Q: How does a small protein grip a surface of polar side chains, exposed backbone and aromatic loops, where it must compete with water for hydrogen bonds? That is the problem on this bacterial DUF4304 domain-containing protein.

The target: MDMKRWLDTLLSELQTEYLKSAGYRKQGRTFSRSRSGYTERFNVQGSSWNGTGVKWRFYLNVGIEFNDVPPELYWSYFSHTHWAARAEALVTDAPSDWNYDSNTDRVALKALLAQTIFAASRTLEARSADLRAEYLNKHYASRKSVGT

The starting 94-residue minibinder: MRKIKDLDDFKDWFQREFVKRAEREFPNASDIEFDYVFGGVDADDFNNPEEILDAAKYSVRSLYSSDDAEREKAKRLIAILEDVYDEYVRDFKQ

Backbone model:
Amino acid sequence: MDMKRWLDTLLSELQTEYLKSAGYRKQGRTFSRSRSGYTERFNVQGSSWNGTGVKWRFYLNVGIEFNDVPPELYWSYFSHTHWAARAEALVTDAPSDWNYDSNTDRVALKALLAQTIFAASRTLEARSADLRAEYLNKHYASRKSVGT
Amino acid sequence: MRKIKDLDDFKDWFQREFVKRAEREFPNASDIEFDYVFGGVDADDFNNPEEILDAAKYSVRSLYSSDDAEREKAKRLIAILEDVYDEYVRDFKQ
């Protein structure tokens, strides 16, 4: 069984069954949705050790892009993230490792992943203004130092 | 033997080679730390391997920035990224 394809199929099902109706768009392994003043992104990232004989696993990464922050504050034109964290840093009791194999309960995994994404989204909504301030303070201090 | 067929395959190979070398250089790093350098890096957002290299370098600078010791660690990790990329150019683009 192709475990990379197994995961990609599961993520397509997650989009269709849970995330599309909540307004998410999927590109690759990244789900994104516009909110008031920012875009939130949830990225499923395979472990670098997958396919080496250890358990297959992935991580859930969370990012915010603030609408009114100029693109010049990004390094890469396509890396649209001003703040990032792992989902378990935002959601109490969320898995840090999402282990899977060919016998994994796909229904349960999709449900838990959807629940975790929605919980992280609620945390982002509560914290978005503070995170924006933190990013701008860090970058304005750096730019002011260079630009003077 | 490994063939790098497309940008997604490059990203998977690049991440794995980076993490292997980073763990050798920093053997006491916390579990999964170096995978996070590629957090949010999705090949579908990029046009070529060099853009993925640039995104990873930005991620390292962002993650390892709080003091001079962390900035020195960032320089070493960036050197690893550049070495792996140079091997890609040498071994797979030719």

A: It has to replace the water it displaces with groups of suitable shape and chemistry. All the structures and binding effects here come from computation rather than measurement.

Q: The starting design is our baseline, and changes are always in the binder. In p.Phe38His, the old helix 2 ring only grazes target Gln45. Is the variant an upgrade or a downgrade for binding?

A: A large predicted downgrade, with no reliable bound arrangement. So faint a contact hardly explains that; perhaps phenylalanine supports the binder's own fold.

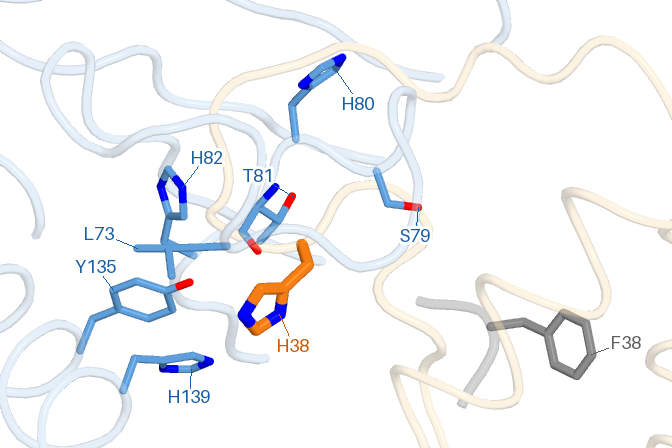
Here p.Phe38His is overlaid on the earlier pose near target Ser79, His80 and Thr81, with the old side chain gray, the new one orange and target residues blue. In every panel, a dashed line is a polar contact in that particular model; the text counts only contacts that most of the models share.

Q: Take p.Asp35Tyr + p.Asp42Leu + p.Tyr58Met. Asp35 in helix 2 hydrogen-bonds to target Gln45, Ser48 and Tyr59, loop residue Asp42 to target Arg29 and Thr30, and Tyr58 in helix 3 rests on target Trp75. If built, would this variant beat the baseline?

A: Probably not; it is predicted to fall far short, with no dependable placement. Losing both carboxylates plausibly breaks up hydrogen bonding, though no change is isolated.

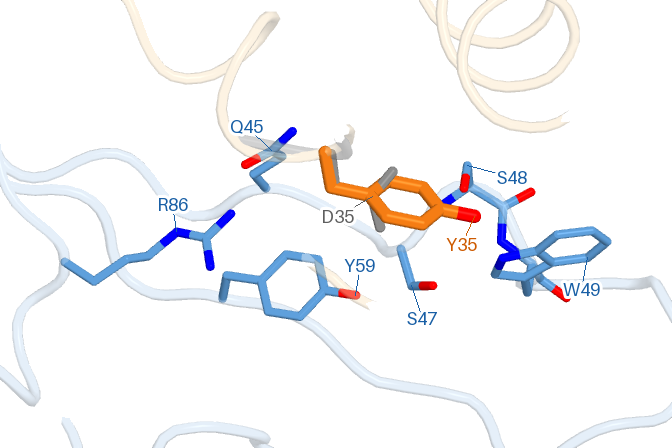
The p.Asp35Tyr change is overlaid on the earlier pose near target Gln45, Ser48 and Tyr59.

Q: In helix 1, Asp12 forms a salt bridge with target Lys4, and Arg16 meets target Ser48 and Thr52. Loop residue Val41 brushes target Asn43. Should p.Asp12Pro + p.Arg16His + p.Val41Asn enhance or reduce affinity?

A: A sharp reduction is expected. Pro12 has no lasting partner, His16 bonds to target Ser48's backbone and touches Trp49, and Asn41 makes only glancing contacts. Binder Asp8, Gln15 and Val19 also lose interactions, suggesting that proline disturbs the helix.

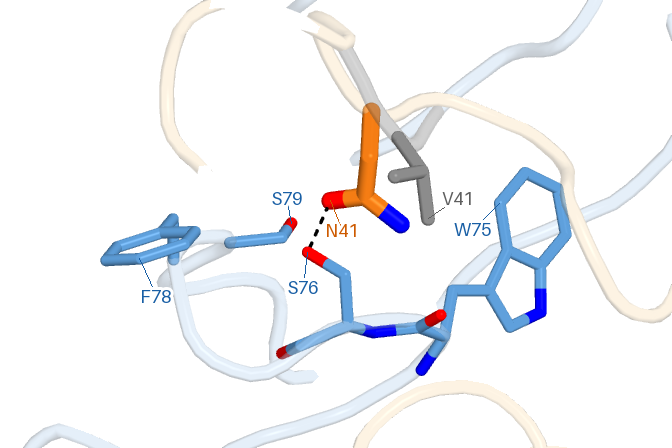
The p.Val41Asn change appears with target Ser76, Phe78 and Ser79.

Q: Gln15 in helix 1 bonds to target Gly46's backbone and touches Ser48, while loop residue Gly39 skims target Asn43, Gln45 and Asn61. Is p.Gln15His + p.Gly39Ser an upgrade or a downgrade?

A: A steep modelled downgrade, without a credible complex. Histidine may miss glutamine's hydrogen bond, or the loop may need glycine's small size and flexibility.

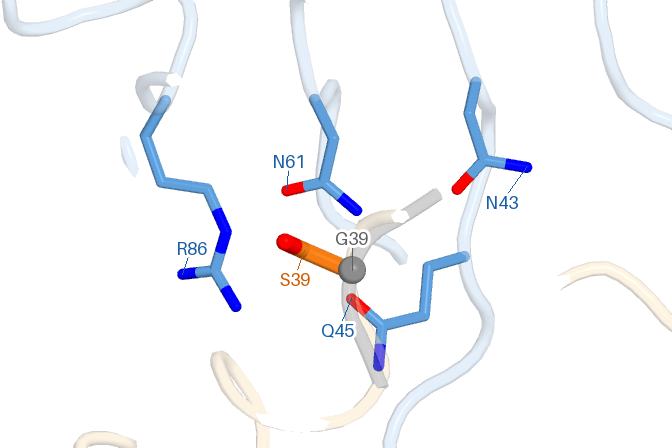
The p.Gly39Ser change is overlaid on the earlier pose beside target Asn43, Gln45 and Asn61.

Q: Tyr36 in helix 2 bonds to target Ala85's backbone and lies against Arg86. Would p.Tyr36Phe outbind the baseline?

A: Probably not; they are predicted to be about even, so the baseline stays. Phe36 contacts target Tyr77, Ala85 and Arg86. Binder Ser59 gains target Tyr77, while binder Phe46 loses target Phe78. The hydroxyl seems dispensable when the ring remains.

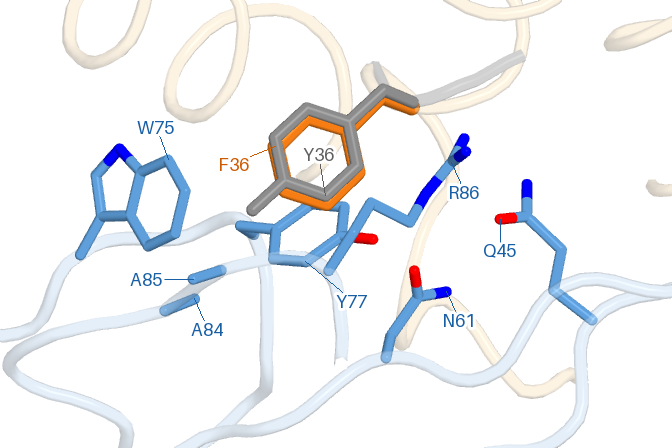
The p.Tyr36Phe change appears with target Tyr77, Ala85 and Arg86.

Q: With p.Asp12Pro + p.Ala55Val, the aspartate paired with target Lys4 changes alongside a helix 3 alanine that has no regular target partner. Affinity-enhancing or affinity-reducing?

A: Expected to be strongly reducing. Neither new residue engages the target, and binder Asp8, Asp42 and Phe46 lose interactions. Proline lacks the amide hydrogen that helices use, and branched valine also suits helices poorly, so either could contribute.

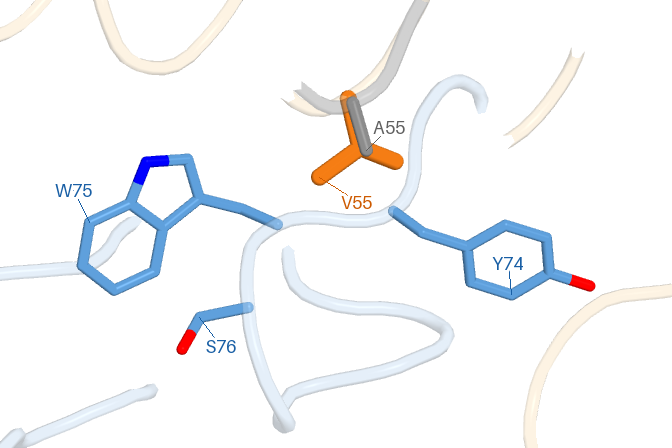
The p.Ala55Val change appears near target Tyr74, Trp75 and Ser76, with the old binder overlaid on the new pose.

Q: Loop residue Tyr64 makes no persistent target contact. Is p.Tyr64Phe an upgrade or a downgrade?

A: A large predicted upgrade, and it becomes the baseline. Phe64 makes no persistent contact either, so the interface doesn't explain the gain. Removing the hydroxyl might improve the binder's internal packing.

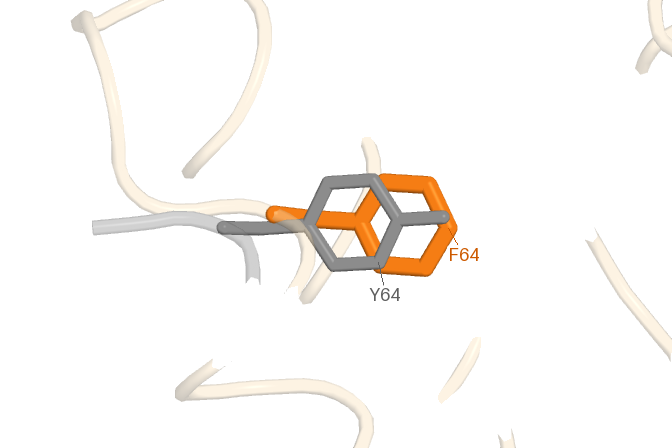
The p.Tyr64Phe change is shown with no target residue near enough to draw.

Q: Loop residue Asp45 hydrogen-bonds to target Gln27, and Tyr58 now has no stable target partner. Assuming p.Asp45Phe + p.Tyr58Arg were built, would it bind better?

A: Most likely, yes; the predicted gain is clear, and both changes carry forward. Phe45 lies against target Gln27, Thr30 and Ser79, while Arg58 just brushes target Ser76. Binder Phe38 gains a backbone bond to target Gln45, and binder Tyr36 loses its bond to Ala85. The new ring may cover this patch better than aspartate, though its effect isn't isolated.

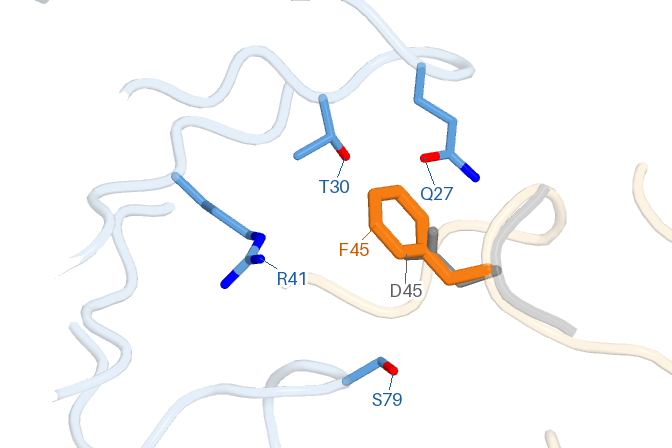
The p.Asp45Phe change appears with target Gln27, Thr30 and Ser79.

Q: Ala55 still has no regular target partner. Is p.Ala55Leu expected to enhance or reduce affinity?

A: Expected to reduce it greatly. Leu55 finds no partner and the binder shifts. Its Asp8 loses a salt bridge to target Arg29, and its Asp35 loses packing against target Ser47 and Ser48. A bulkier nonpolar group seems hard to accommodate here.

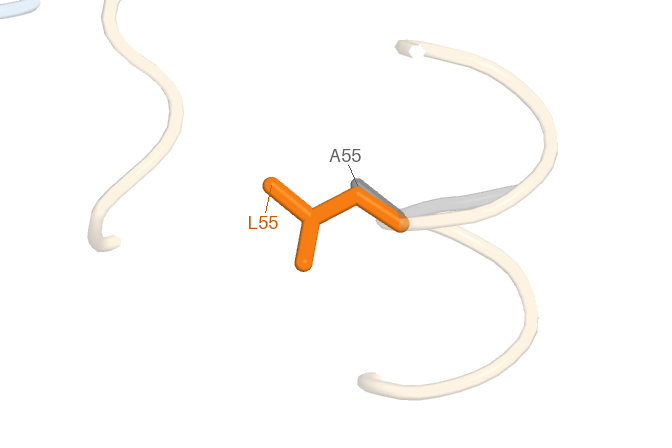
The p.Ala55Leu change is shown with the old binder overlaid on the new pose and no target residue within drawing range.

Q: Asp8 in helix 1 pairs with target Lys4 and Arg29, and Asp35 bonds to target Gln45, Ser47, Ser48 and Tyr59. Is p.Asp8Gln + p.Asp35Tyr a step up or down?

A: A long step down in the predictions, with no convincing docking. Both variants containing Tyr35 fare this way, which suggests the site needs a compact hydrogen-bond acceptor, although losing Asp8's charge could also matter.

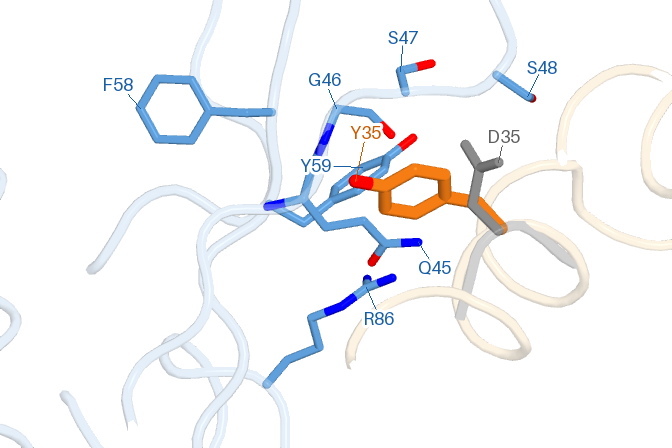
The p.Asp35Tyr change is overlaid on the earlier pose among target Ser47, Ser48 and Tyr59.

Q: Phe45 rests on target Gln27, Thr30 and Ser79. Would a p.Phe45Tyr variant beat the baseline?

A: Probably not; its computed binding falls short. Tyr45 keeps target Gln27 and Thr30 but loses Ser79. Its hydroxyl gains no hydrogen bond to the target, so it may displace the ring or shed water without compensation.

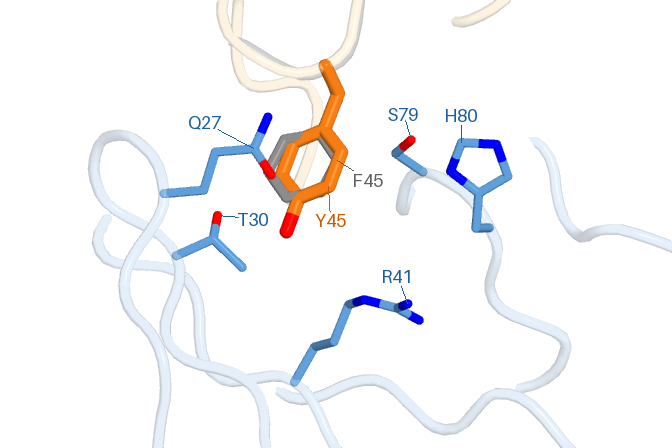
The p.Phe45Tyr change appears with target Gln27, Thr30, Ser79 and His80.

Q: Consider p.Lys5Glu + p.Asp31Glu + p.Ala55Gln. Loop residue Lys5, like Ala55, has no lasting target contact. Asp31, also in a loop, bonds to target Trp49 and pairs with Arg57. Enhancing or reducing?

A: Expected to be enhancing, and all three join the baseline. Neither glutamate holds the target, but Gln55 bonds to target Tyr77's backbone and touches Ser79. Binder Gly40 gains bonds to target Ser79 and binder Asp42 meets target Gly28, while binder Asp35 loses target Ser47. Glutamine's amide plausibly secures the target loop as nonpolar side chains cannot, but the credit belongs to the combination.

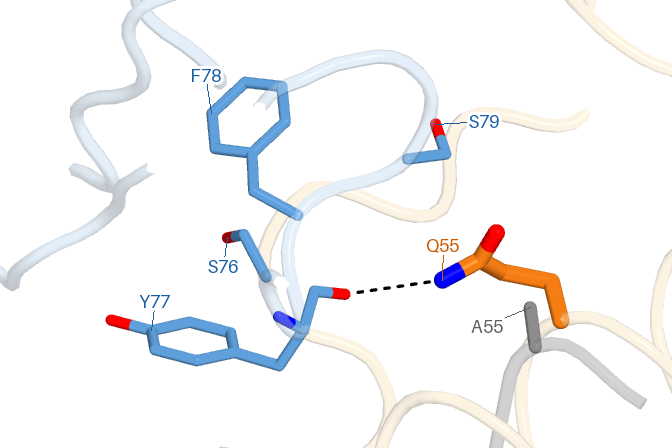
The p.Ala55Gln change appears with target Tyr77, Phe78 and Ser79.

Q: Asp9 in helix 1 pairs with target Lys4, Tyr36 contacts target Tyr77 and Arg86, and Gly39 skims the surface around target Asn61. Is p.Asp9Trp + p.Tyr36Gln + p.Gly39Trp an upgrade or a downgrade?

A: A major predicted downgrade. Trp9 loses the salt bridge, and Gln36 retains only target Arg86. Trp39 bonds to target Asn61 and makes broad contact, including with Trp75, but the binder moves and its Glu33 loses bonds to target Tyr59 and Arg86. The added bulk may create contacts at the expense of the overall fit.

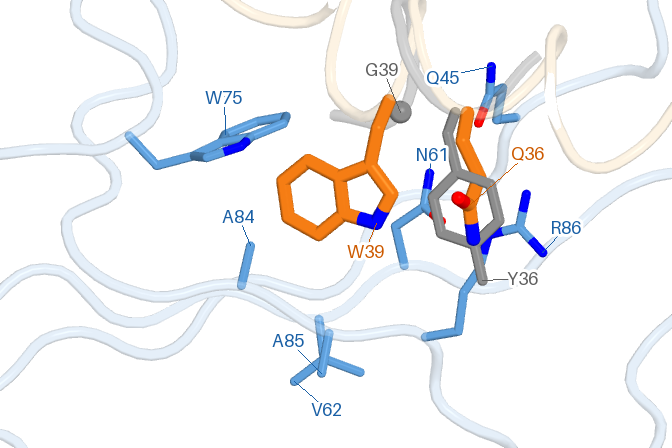
The changes p.Tyr36Gln + p.Gly39Trp appear with target Asn61, Trp75 and Arg86.

Q: In the baseline, loop residue Glu33 hydrogen-bonds to target Tyr59 and forms a salt bridge with Arg86. If made, would p.Glu33Lys bind better?

A: Probably not; it is predicted to trail badly. Lys33 holds neither partner, and binder Asp8 and Arg16 lose bonds too. Charge reversal likely turns attraction to target Arg86 into repulsion.

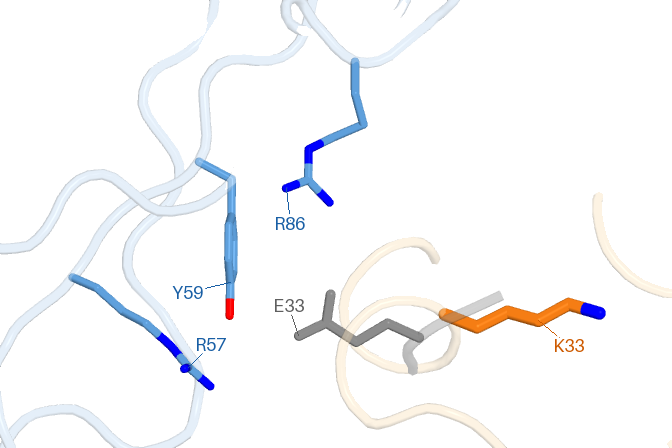
The p.Glu33Lys change appears with target Arg57, Tyr59 and Arg86.

Q: Tyr36 lies against target Tyr77 and Arg86, Val41 grazes target Asn43 and Tyr77, and Leu63 in helix 3 also meets that tyrosine. Should p.Tyr36Phe + p.Val41Tyr + p.Leu63Glu raise or lower affinity?

A: It is expected to lower it sharply, and no trustworthy complex emerges. Since Phe36 alone is roughly neutral on the starting design, crowding at 41 or charge at 63 seems the likelier cause.

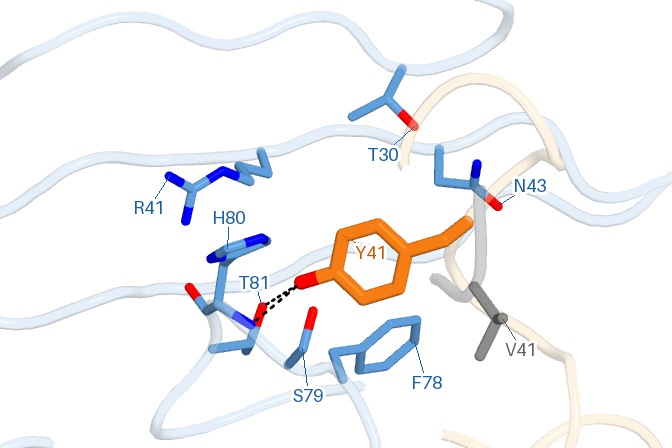
The p.Val41Tyr change appears with target Asn43, Phe78 and Ser79.

Q: Glu33 holds target Tyr59 and Arg86, Tyr36 touches target Tyr77 and Arg86, and Asp42 bonds to target Arg29 and Thr30. Is p.Glu33Asp + p.Tyr36Trp + p.Asp42Glu an upgrade or a downgrade?

A: A severe computed downgrade, leaving the placement uncertain. The acids stay acidic and the ring stays aromatic, so reach and shape probably matter at one or more of these positions.

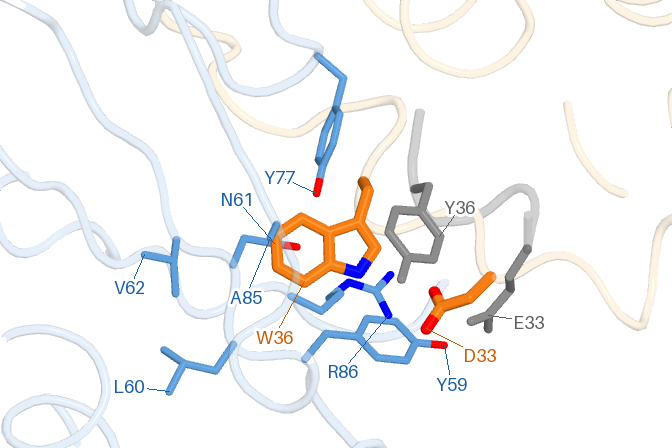
The changes p.Glu33Asp + p.Tyr36Trp are overlaid on the earlier pose near target Tyr59, Tyr77 and Arg86.

Q: Lys20 in helix 1 brushes target Trp49, while Gln55 bonds to target Tyr77's backbone and touches Ser79. Would p.Lys20Trp + p.Gln55Met beat the baseline?

A: Probably not; modelled binding is much weaker. Trp20 meets target Trp49 and Thr52, and Met55 lies along target Ser76 to Ser79 without the hydrogen bond. Binder Glu31 and Tyr36 gain polar interactions, but Asp8, Arg16 and Glu33 lose some. The extra packing apparently fails to compensate, though either change could be responsible.

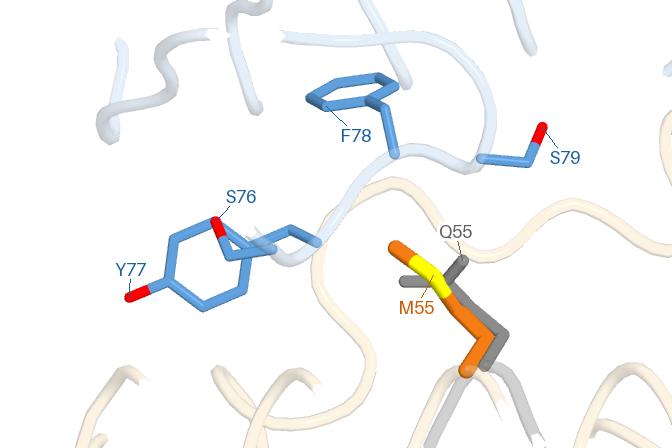
The p.Gln55Met change appears with target Ser76, Tyr77, Phe78 and Ser79.

Q: Phe38's backbone bonds to target Gln45, and Phe45 now rests on target Gln27, Thr30 and His80. Is p.Phe38Leu + p.Phe45Pro affinity-enhancing or affinity-reducing?

A: Expected to be heavily reducing, with no well-defined binding mode. Removing both rings may cost internal support as well as target coverage, and proline could distort the loop.

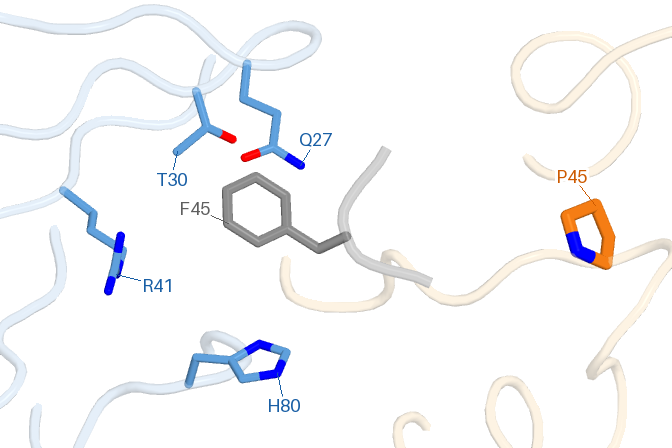
The p.Phe45Pro change is overlaid on the earlier pose near target Gln27, Thr30 and His80.

Q: Which design comes out best overall?

A: The one carrying p.Lys5Glu + p.Asp31Glu + p.Asp45Phe + p.Ala55Gln + p.Tyr58Arg + p.Tyr64Phe. It is predicted to bind far better than the start, with a confidently modelled interface.

Its sequence: MRKIEDLDDFKDWFQREFVKRAEREFPNASEIEFDYVFGGVDADFFNNPEEILDQAKRSVRSLFSSDDAEREKAKRLIAILEDVYDEYVRDFKQ

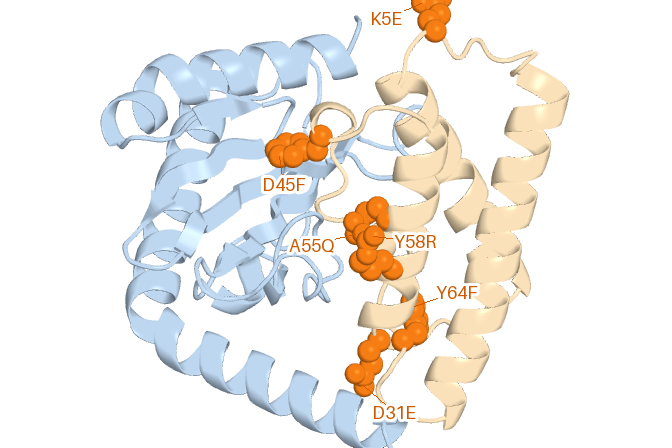
The whole final complex shows the target in pale blue and the binder in pale orange, with side chains that differ from the start as orange spheres.

Q: What does this target want from a binder?

A: The predictions favor well-placed acids: binder Asp8, Asp9 and Asp12 around target Lys4, Glu33 beside target Tyr59 and Arg86, Asp35 at target Ser48 and Tyr59, and Asp42 at target Arg29 and Thr30. The binder's backbone at 35, 38, 40 and 44 adds hydrogen bonds.

They also favor phenylalanine at binder positions 38, 45 and, away from the interface, 64, with tyrosine or phenylalanine at 36, glycine at 39, and glutamine at 55 to reach the target's backbone. They disfavor a positive charge at 33, tyrosine at 45 and larger nonpolar groups at 55. Less certainly, since those changes come in combinations, they argue against proline in helix 1, bulk at 35 or 39, and altering the reach of the acids at 33 and 42.